# Swapping antibody side chains against a Sulfurimonas DUF493 protein

The target is a DUF493 domain-containing protein from Sulfurimonas sp., possibly just one domain of it. The site is mostly helical, with a few adjoining loop residues, and the binder is an antibody Fv.

Target: MDAQVKSEEKYAKLSIAYEGKKESELVCSTVDKIIAKYDIQPLTYTCNISDTKNVMVIEYQDDADRVVGDIFEEIIKTLDIPICD

Starting design: VH: DVQLQESGPSLVKPSQTLSLTCSVTGDSVTSGVWSWIRKFPGNRLEYMGFVNRKGKAYYNPSLKSRISITRDTSKNQYYLDLNSVTTEDTATYYCANFDLEYWGQGTLVTVSA VL: DIVLTQSPATLSVTPGNSVSLSCRASQSVYHLLHWYQQKSHESPRLLIKYAKDLQSGIPSRFSGSGSGTDFTLSINSVETEDFGMYFCQQALNTTSTFGGGTKLEIK

A model of the two together, with the target as the first chain:
């Protein structure tokens, strides 16, 4: 399971690459729970790379709340994903 | 220092609504996420639900038709309402933050005719 | 529903001995399992987050291990202040569930 963050002045995106039904359940449950805490609704969508490989994308297109970094950091930490460059 | 304290009646009759208040000090109710938990006789814990930073509540599905969690930002309080109680709702009720790091002292509510 | 089964229900121990408490989940909760202690007439106290992360102020004689469905709380050299109830909690779901508890009592 890997993740990438893209951040610009009025745009932030977290992409989570995962595989299989178990990882899909963990990722969906974690994202839903953390978004429920902060109640700042992103645009969320999933890209199917193959039959078993997926990328969930979580996008915020406004800079209305600086807690977006906290949301992404909590998701990454909860999923126990190592930080990548 | 965040402190939580439950208040409300200790005795409620069956079919009535159980209503409890949690008073929050040392933090704003609007800056946190706040939960209700209960402990039944026999030491079983049940997570009841929470109210988030924007005042939206999320409930344990087993309670969804009977439970309401709300808040009053001017009083720095949040509330539990549990409708149509039975003797099986007799428990010690706790308020706590979302991560369950800070708990109130608990209040015993007995449901009895 | 995710069911957490704690065993044993009661564990009698002489202070100074070490113990292990079990928590088993009906389906994988990954590493999203937390441990709590509740002494008589007190509120629950968070001991361990994410299966193994010892919380600030908790003695180092406490440790957690496991992942998936099988988890263990270990207490090395039990002290008299350790007696009470111990609960596990799964944090996978938006509203979580608790185990039935293990009572740790003096032998």
């Amino acid at each position: 399971m890997d993740a990438q963050v893209k951040s610009e002045e009025k745009y932030a995106k977290l992409s989570i690459a995962y595989e299989g039904k178990k990882e899909s359940e963990l990722v969906c449950s974690t994202v839903d729970k953390i978004i429920a805490k902060y109640d700042i609704q992103p645009l969320t969508y999933t890209c199917n790379i193959s039959d078993t490989k997926n990328v969930m994308v979580i996008e915020y297109q406004d800079d209305a709340d600086r807690v977006v970094g906290d949301i992404f950091e909590e998701i990454i930490k909860t999923l126990d994903i190592p930080i990548c460059d | 220092d965040v402190q939580l304290q439950e208040s409300g009646p200790s005795l409620v009759k069956p079919s009535q609504t159980l209503s409890l208040t949690c008073s929050v000090t040392g933090d704003s109710v609007t800056s946190g996420v706040w939960s209700w938990i209960r402990k039944f006789p026999g030491n079983r814990l049940e997570y009841m639900g929470f109210v988030n930073r924007k005042g939206k509540a999320y409930y344990n599905p087993s309670l969804k038709s009977r439970i309401s969690i709300t808040r009053d930002t001017s009083k720095n309080q949040y509330y539990l309402d549990l409708n149509s109680v039975t003797t099986e709702d007799t428990a010690t009720y706790y308020c706590a933050n979302f991560d369950l790091e800070y708990w109130g002292q608990g209040t015993l509510v007995t449901v009895s005719a | 529903d995710i069911v957490l089964t704690q065993s044993p229900a009661t564990l009698s121990v002489t202070p100074g001995n070490s113990v292990s408490l079990s928590c088993r989940a009906s389906q994988s909760v990954y590493h999203l399992l937390h441990w709590y202690q509740q002494k008589s007439h007190e509120s629950p106290r968070l001991l361990i987050k994410y299966a193994k992360d010892l919380q600030s102020g908790i003695p180092s004689r406490f440790s957690g291990s496991g992942s998936g469905t099988d988890f263990t709380l270990s207490i090395n050299s039990v002290e008299t202040e350790d007696f009470g109830m111990y609960f596990c909690q799964q944090a996978l779901n938006t509203t979580s569930t608790f185990g039935g508890g293990t009572k740790l009592e003096i032998k």

Binder residues are prefixed H: (heavy chain) or L: (light chain), and unprefixed residues are the target's. Numbering is sequential along each chain, not a standard antibody scheme. All structures here are computed, and all outcomes are judged from those modelled interfaces rather than measured. Each mutant is built from and compared with the incumbent, the best design so far.

## CDR-H2 and the light-chain loops

The first mutant is H:Arg53Ser + H:Tyr58Lys + L:Leu92Gly. The original residues rest against Tyr38, Ala36 and the Leu26/Ser29 pair, respectively. The predicted effect on binding is strongly detrimental, and the starting design stays. No reliable pose emerges. Stripping packing surface from both chains may be the cause, though no single swap can be blamed.

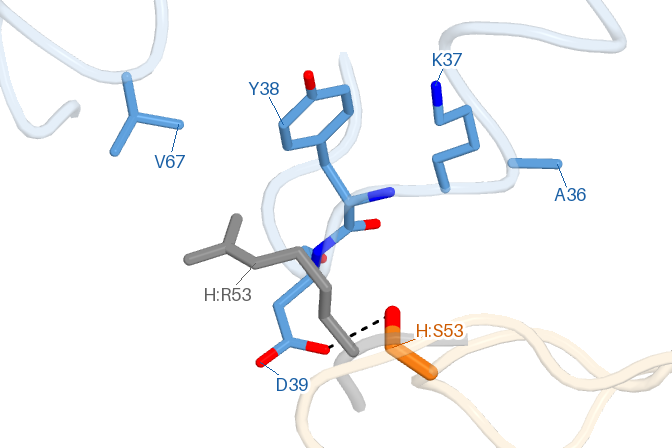
H:Arg53Ser near Lys37, Tyr38 and Asp39, with the old side chain gray, the new one orange and target residues blue. These views use one predicted model apiece and draw its polar contacts as dashes; the text counts only contacts that most of the models share.

Next is L:Asn93Arg, where the asparagine hydrogen-bonds to Lys33 through its own backbone. Predicted binding improves, making this the incumbent. The arginine hydrogen-bonds to Ser29, and later models also show a salt bridge with Glu25. Its length and positive charge probably suit this polar stretch of helix.

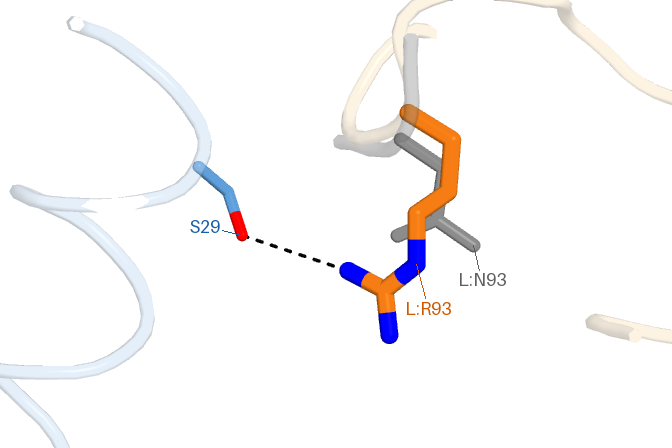
L:Asn93Arg beside Ser29.

In H:Asn52Phe + L:Tyr50Glu, the asparagine being replaced hydrogen-bonds to the Ala36 backbone and packs against Lys37 and Asp39, while the tyrosine only grazes Thr78. This binder is predicted to stick far worse than the incumbent. It has no dependable pose. Phenylalanine is bulkier and cannot make that side-chain hydrogen bond, so I suspect it, but the glutamate could also contribute.

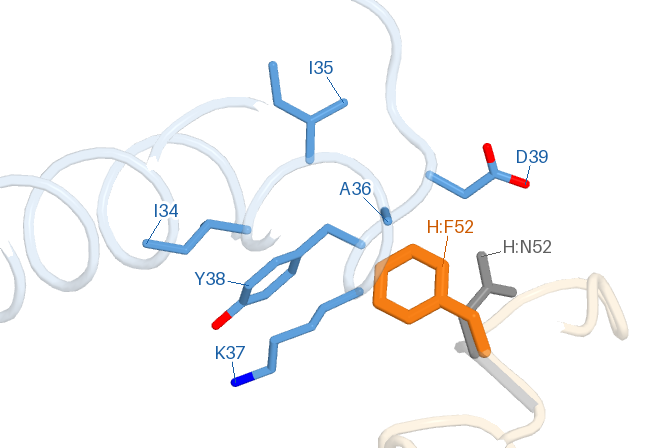
H:Asn52Phe overlaid on the earlier pose, near Ala36, Lys37 and Asp39.

Then comes L:Tyr30Phe + L:Thr95Ile. The tyrosine lies against Lys22 and Leu26 and hydrogen-bonds to Glu25 and the Lys22 backbone, whereas the threonine has no steady target contact. The model suggests higher affinity, so both swaps carry forward. Phenylalanine keeps the packing without the hydrogen bonds, and the isoleucine makes no lasting contact either. The ring seems to matter more than its hydroxyl, but the contacts don't explain the gain.

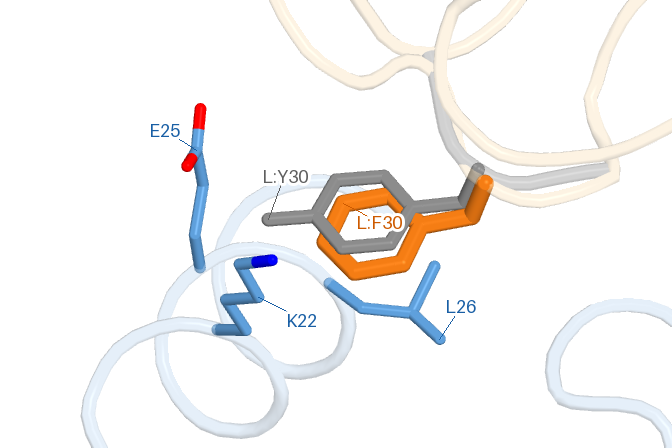
L:Tyr30Phe with Lys22, Glu25 and Leu26.

## CDR-L3 and its neighbors along the helix

L:Thr94Ile changes a residue that brushes Asp32, Lys33 and Ala36. Its predicted effect on binding is about neutral, and it is not kept. Isoleucine packs against Lys33, plausibly along the lysine's hydrocarbon stem, but that evidently adds little here.

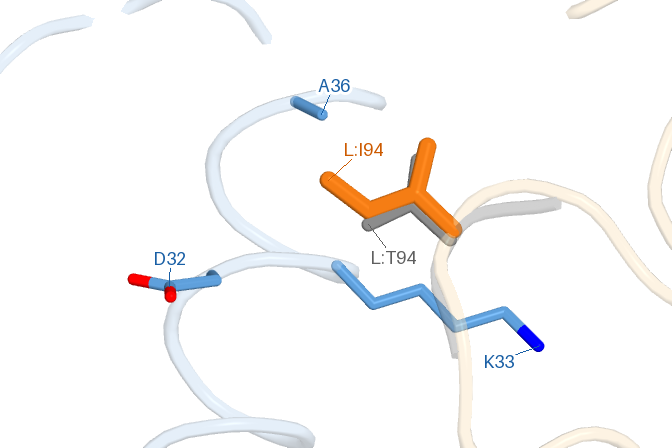
L:Thr94Ile among Asp32, Lys33 and Ala36.

The next mutant is H:Val33Leu + L:Arg93Asp + L:Ile95Thr. The valine sits against Lys37, the arginine engages Glu25 and Ser29, and the isoleucine has no stable contact. The computed verdict is much worse binding. No trustworthy pose is found. Aspartate puts a negative charge where arginine pairs with Glu25, which could be repulsive, although the larger leucine is also a suspect.

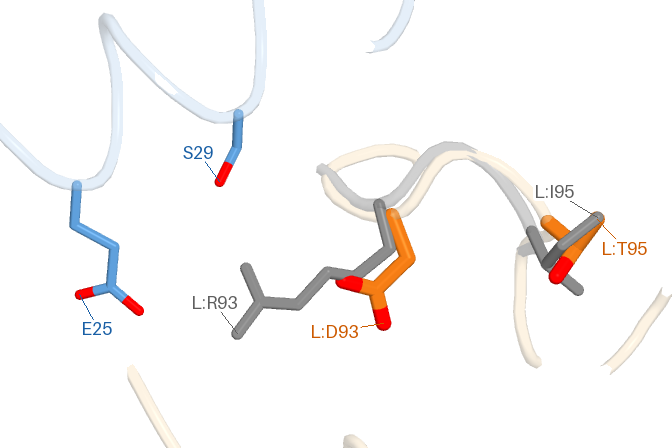
L:Arg93Asp and L:Ile95Thr, with Glu25 and Ser29.

L:Leu32Arg + L:Leu92Asn replaces one leucine that contacts Leu26 and Thr78 and another that contacts Ser29. The mutant is expected to hold the target far less well than the incumbent. Its placement is uncertain. Charged or polar groups are probably costly to bury where these leucines pack.

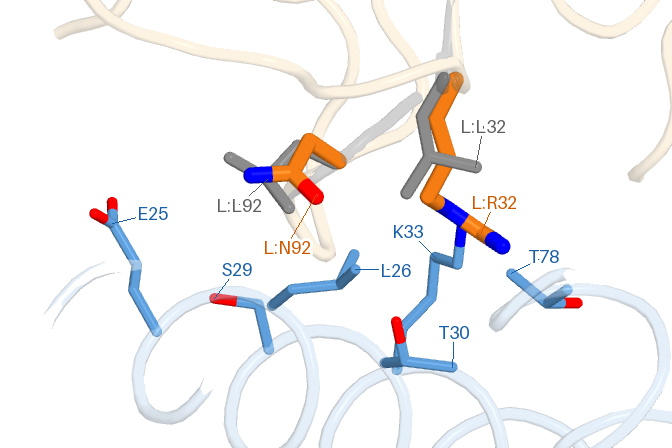
L:Leu32Arg and L:Leu92Asn overlaid on the earlier pose, near Leu26, Ser29 and Thr78.

In H:Phe50Trp + L:Arg93Trp, the outgoing phenylalanine scarcely reaches Ala36, and the arginine has its bonds to Glu25 and Ser29. Modelled affinity stays roughly where it was, so the incumbent remains. H:Trp50 packs against Ala36 and Lys37, while L:Trp93 merely skims Ser29 and Lys33. A heavy-chain gain may be cancelling a light-chain loss, though the pair cannot prove it.

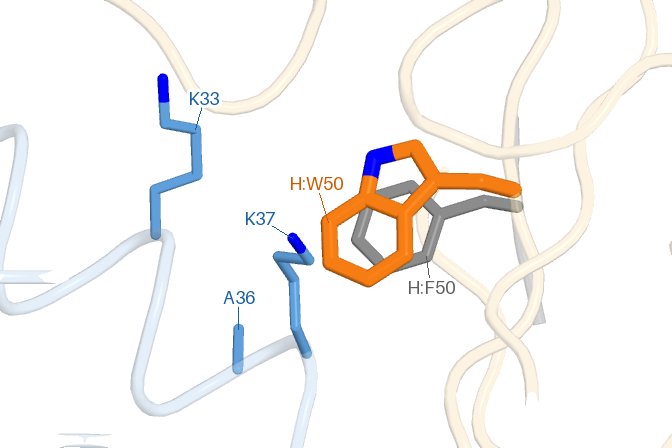
H:Phe50Trp with Lys33, Ala36 and Lys37.

## The heavy chain around Lys37 and Asp39

H:Val33Leu + H:Phe98Gln alters two neighbors of Lys37, of which the phenylalanine also covers Lys33. The effect on predicted binding is heavily unfavorable. Leucine still touches Lys37 and glutamine hydrogen-bonds to it, but the packing on Lys33 is gone. An exposed hydrogen bond is probably poor compensation for a ring lying across two lysines. Leucine may also crowd the site, as it appears in another large drop.

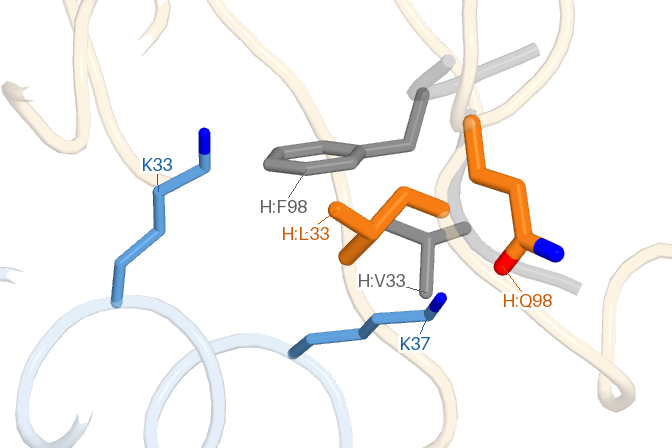
H:Phe98Gln and H:Val33Leu beside Lys33 and Lys37.

H:Lys54Tyr replaces a lysine lying against Asp39. This binder is predicted to stick less well than the incumbent. Tyrosine still meets Asp39, but H:Asn52 stops packing there. No salt bridge is modelled for the lysine, yet losing a positive charge beside an acidic residue is a reasonable explanation.

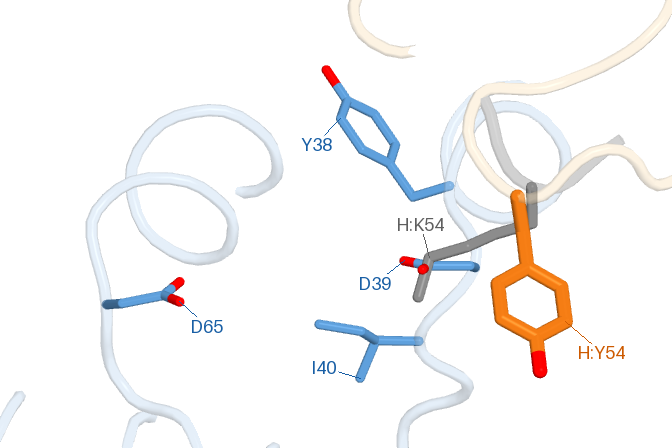
H:Lys54Tyr near Tyr38, Asp39 and Ile40.

Next is H:Asn52Phe + H:Arg53Asp + L:Arg93Tyr. The asparagine bonds to the Ala36 backbone, H:Arg53 packs on Tyr38 and shares a backbone-to-backbone hydrogen bond with Lys37, and L:Arg93 holds Glu25 and Ser29. The model suggests far lower affinity. It settles on no convincing pose, as in the other mutant with H:Phe52. Placing an aspartate near Asp39 and removing the Glu25 salt bridge may add to the damage.

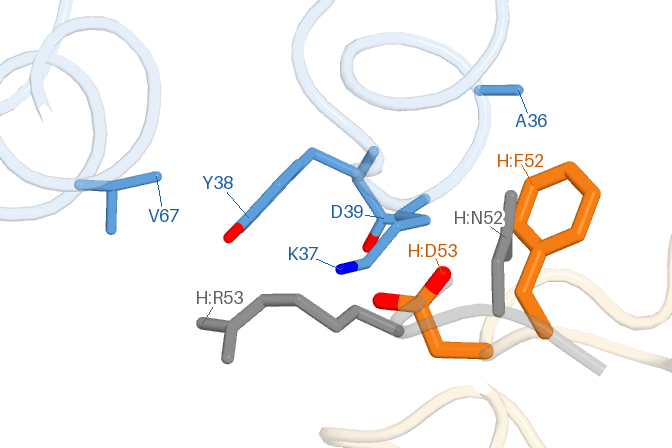
H:Asn52Phe and H:Arg53Asp near Ala36, Lys37, Tyr38 and Asp39.

H:Phe50Trp + H:Arg53Leu + L:Thr94Ile changes the light touch on Ala36, the contacts with Lys37 and Tyr38, and the glancing contact around Lys33. The predicted effect is favorable, and all three swaps join the incumbent. Tryptophan packs on Ala36 and Lys37, leucine preserves both the backbone bond and the Tyr38 contact, and isoleucine leans on Lys33. L:Arg93 gains a backbone hydrogen bond to Lys33, while H:Asn52 loses its packing on Asp39. Broader nonpolar coverage is the likely benefit. The leucine is never tested alone, so credit stays with the combination.

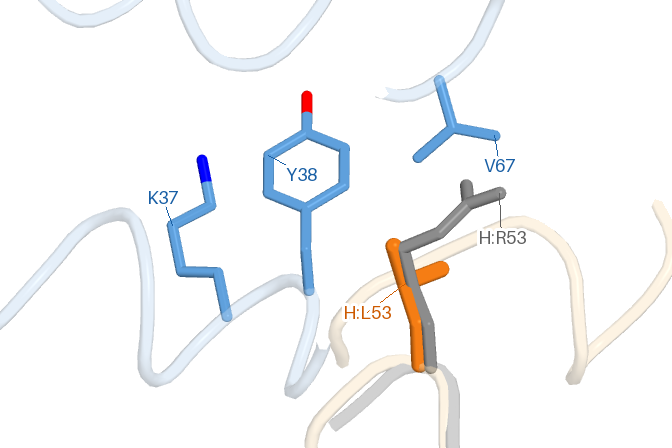
H:Arg53Leu with Lys37 and Tyr38.

H:Trp50Tyr + H:Asn52Gln + H:Tyr58Phe makes conservative changes around Ala36. Both aromatics pack against it, the tryptophan also reaches Lys37, and the asparagine now hydrogen-bonds to Asp39 as well as the Ala36 backbone. Computed binding worsens sharply. The new rings hardly reach Ala36, glutamine keeps only the Lys37 packing, and L:His31 loses contact with Asp80. This region seems to demand precise geometry, with even an extra methylene perhaps enough to misplace the amide.

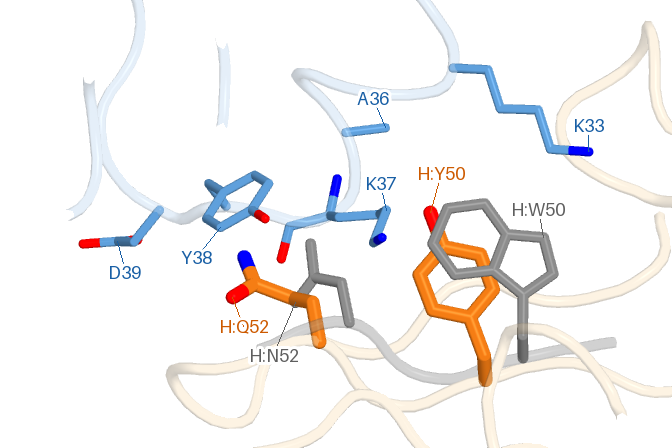
H:Asn52Gln and H:Trp50Tyr around Ala36, Lys37 and Asp39.

## Both ends of the helix, from Lys22 to Lys37

In H:Val33Ala + L:Phe30His + L:Ala91Ser, the original residues pack on Lys37, pack on Lys22 and Leu26, and bond through the backbone to Lys33, respectively. The mutant is predicted to stick better than the incumbent and takes its place. All those contacts survive, and histidine adds a hydrogen bond to Glu25. H:Leu53 gains packing on Lys37, as does L:His31 on Leu26. Against that, L:Arg93 loses its salt bridge and H:Asp99 comes close to the like-charged Glu74. The smaller alanine might let the binder settle closer, but no swap is isolated.

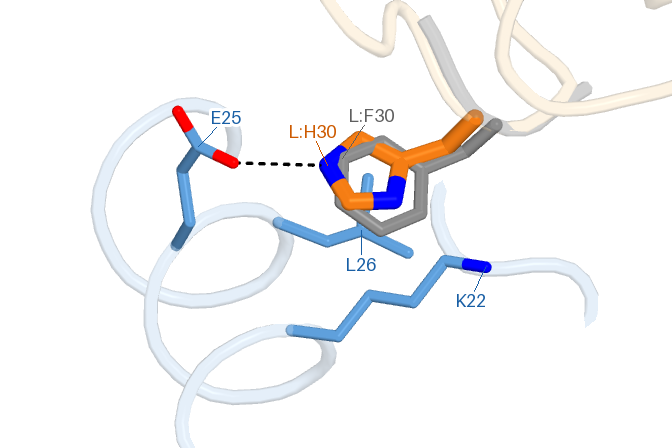
L:Phe30His with Lys22, Glu25 and Leu26.

H:Trp50Phe + L:His30Phe + L:Ile94Leu replaces the tryptophan on Ala36 and Lys37, the histidine by Lys22, Glu25 and Leu26, and the isoleucine on Lys33. The model leaves affinity about where it was, and the incumbent stays. H:Phe50 makes only faint contact, L:Phe30 packs on Glu25 instead of bonding to it, and leucine still meets Lys33. H:Asn52 loses its bond to Asp39, while H:Lys54 picks up Ile40. Apparently neither the tryptophan nor the histidine is indispensable.

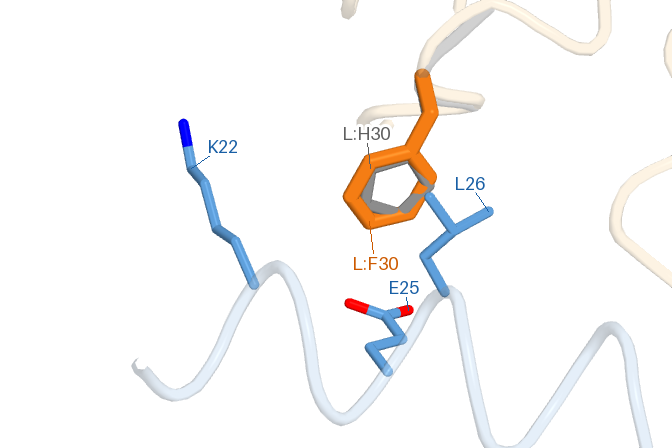
L:His30Phe beside Lys22, Glu25 and Leu26.

H:Trp50Thr + L:Leu92Asn removes the ring over Ala36 and Lys37 and the leucine against Ser29. The predicted effect on binding is severely detrimental, and the mutant is dropped. No credible pose results. Both swaps trade nonpolar bulk for a small polar group, probably leaving gaps, and every mutant that replaces L:Leu92 fares similarly.

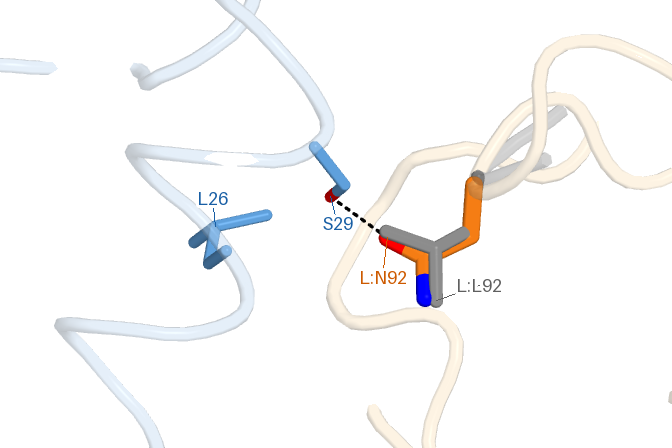
L:Leu92Asn near Leu26 and Ser29.

## The whole interface

The best design overall is the one established by H:Val33Ala + L:Phe30His + L:Ala91Ser. It is predicted to bind far better than the start, with a confidently modelled interface. Its cumulative swaps are H:Val33Ala + H:Phe50Trp + H:Arg53Leu + L:Tyr30His + L:Ala91Ser + L:Asn93Arg + L:Thr94Ile + L:Thr95Ile.

Final design: VH: DVQLQESGPSLVKPSQTLSLTCSVTGDSVTSGAWSWIRKFPGNRLEYMGWVNLKGKAYYNPSLKSRISITRDTSKNQYYLDLNSVTTEDTATYYCANFDLEYWGQGTLVTVSA VL: DIVLTQSPATLSVTPGNSVSLSCRASQSVHHLLHWYQQKSHESPRLLIKYAKDLQSGIPSRFSGSGSGTDFTLSINSVETEDFGMYFCQQSLRIISTFGGGTKLEIK

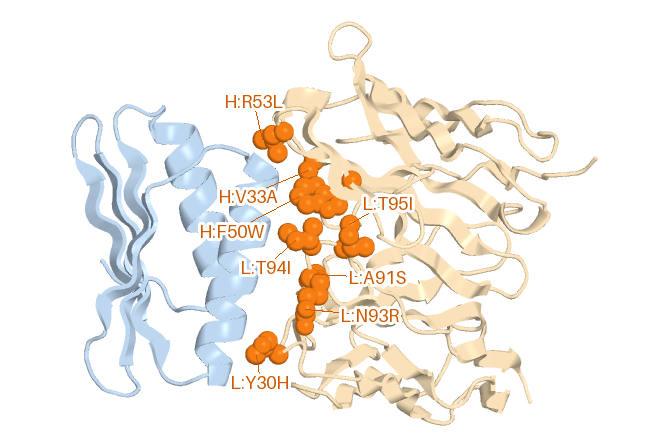
The final complex, with the target pale blue, the binder pale orange and side chains that differ from the start as orange spheres.

The predictions favor covering Lys33, Ala36 and Lys37 with nonpolar surface. That means phenylalanine at H:98, tryptophan or phenylalanine at H:50, tyrosine at H:58 and a small residue at H:33. Leucine at H:53 suits Tyr38, and L:94 accepts isoleucine or leucine. Toward Asp39, they favor asparagine at H:52, whose short amide reaches the Ala36 backbone, and lysine at H:54.

Around Lys22, Leu26, Ser29 and Thr78, they favor a ring at L:30, with hydrogen bonding optional, and leucines at L:32 and L:92. Arginine at L:93 helps on its own, although its salt bridge is absent from the final model.

The changes they disfavor are larger residues at H:52, leucine at H:33, polar replacements for packed leucines and phenylalanines, and acidic side chains near Glu25 or Asp39. These warnings come from combined swaps, so they are less certain for any one position than the isolated result against tyrosine at H:54.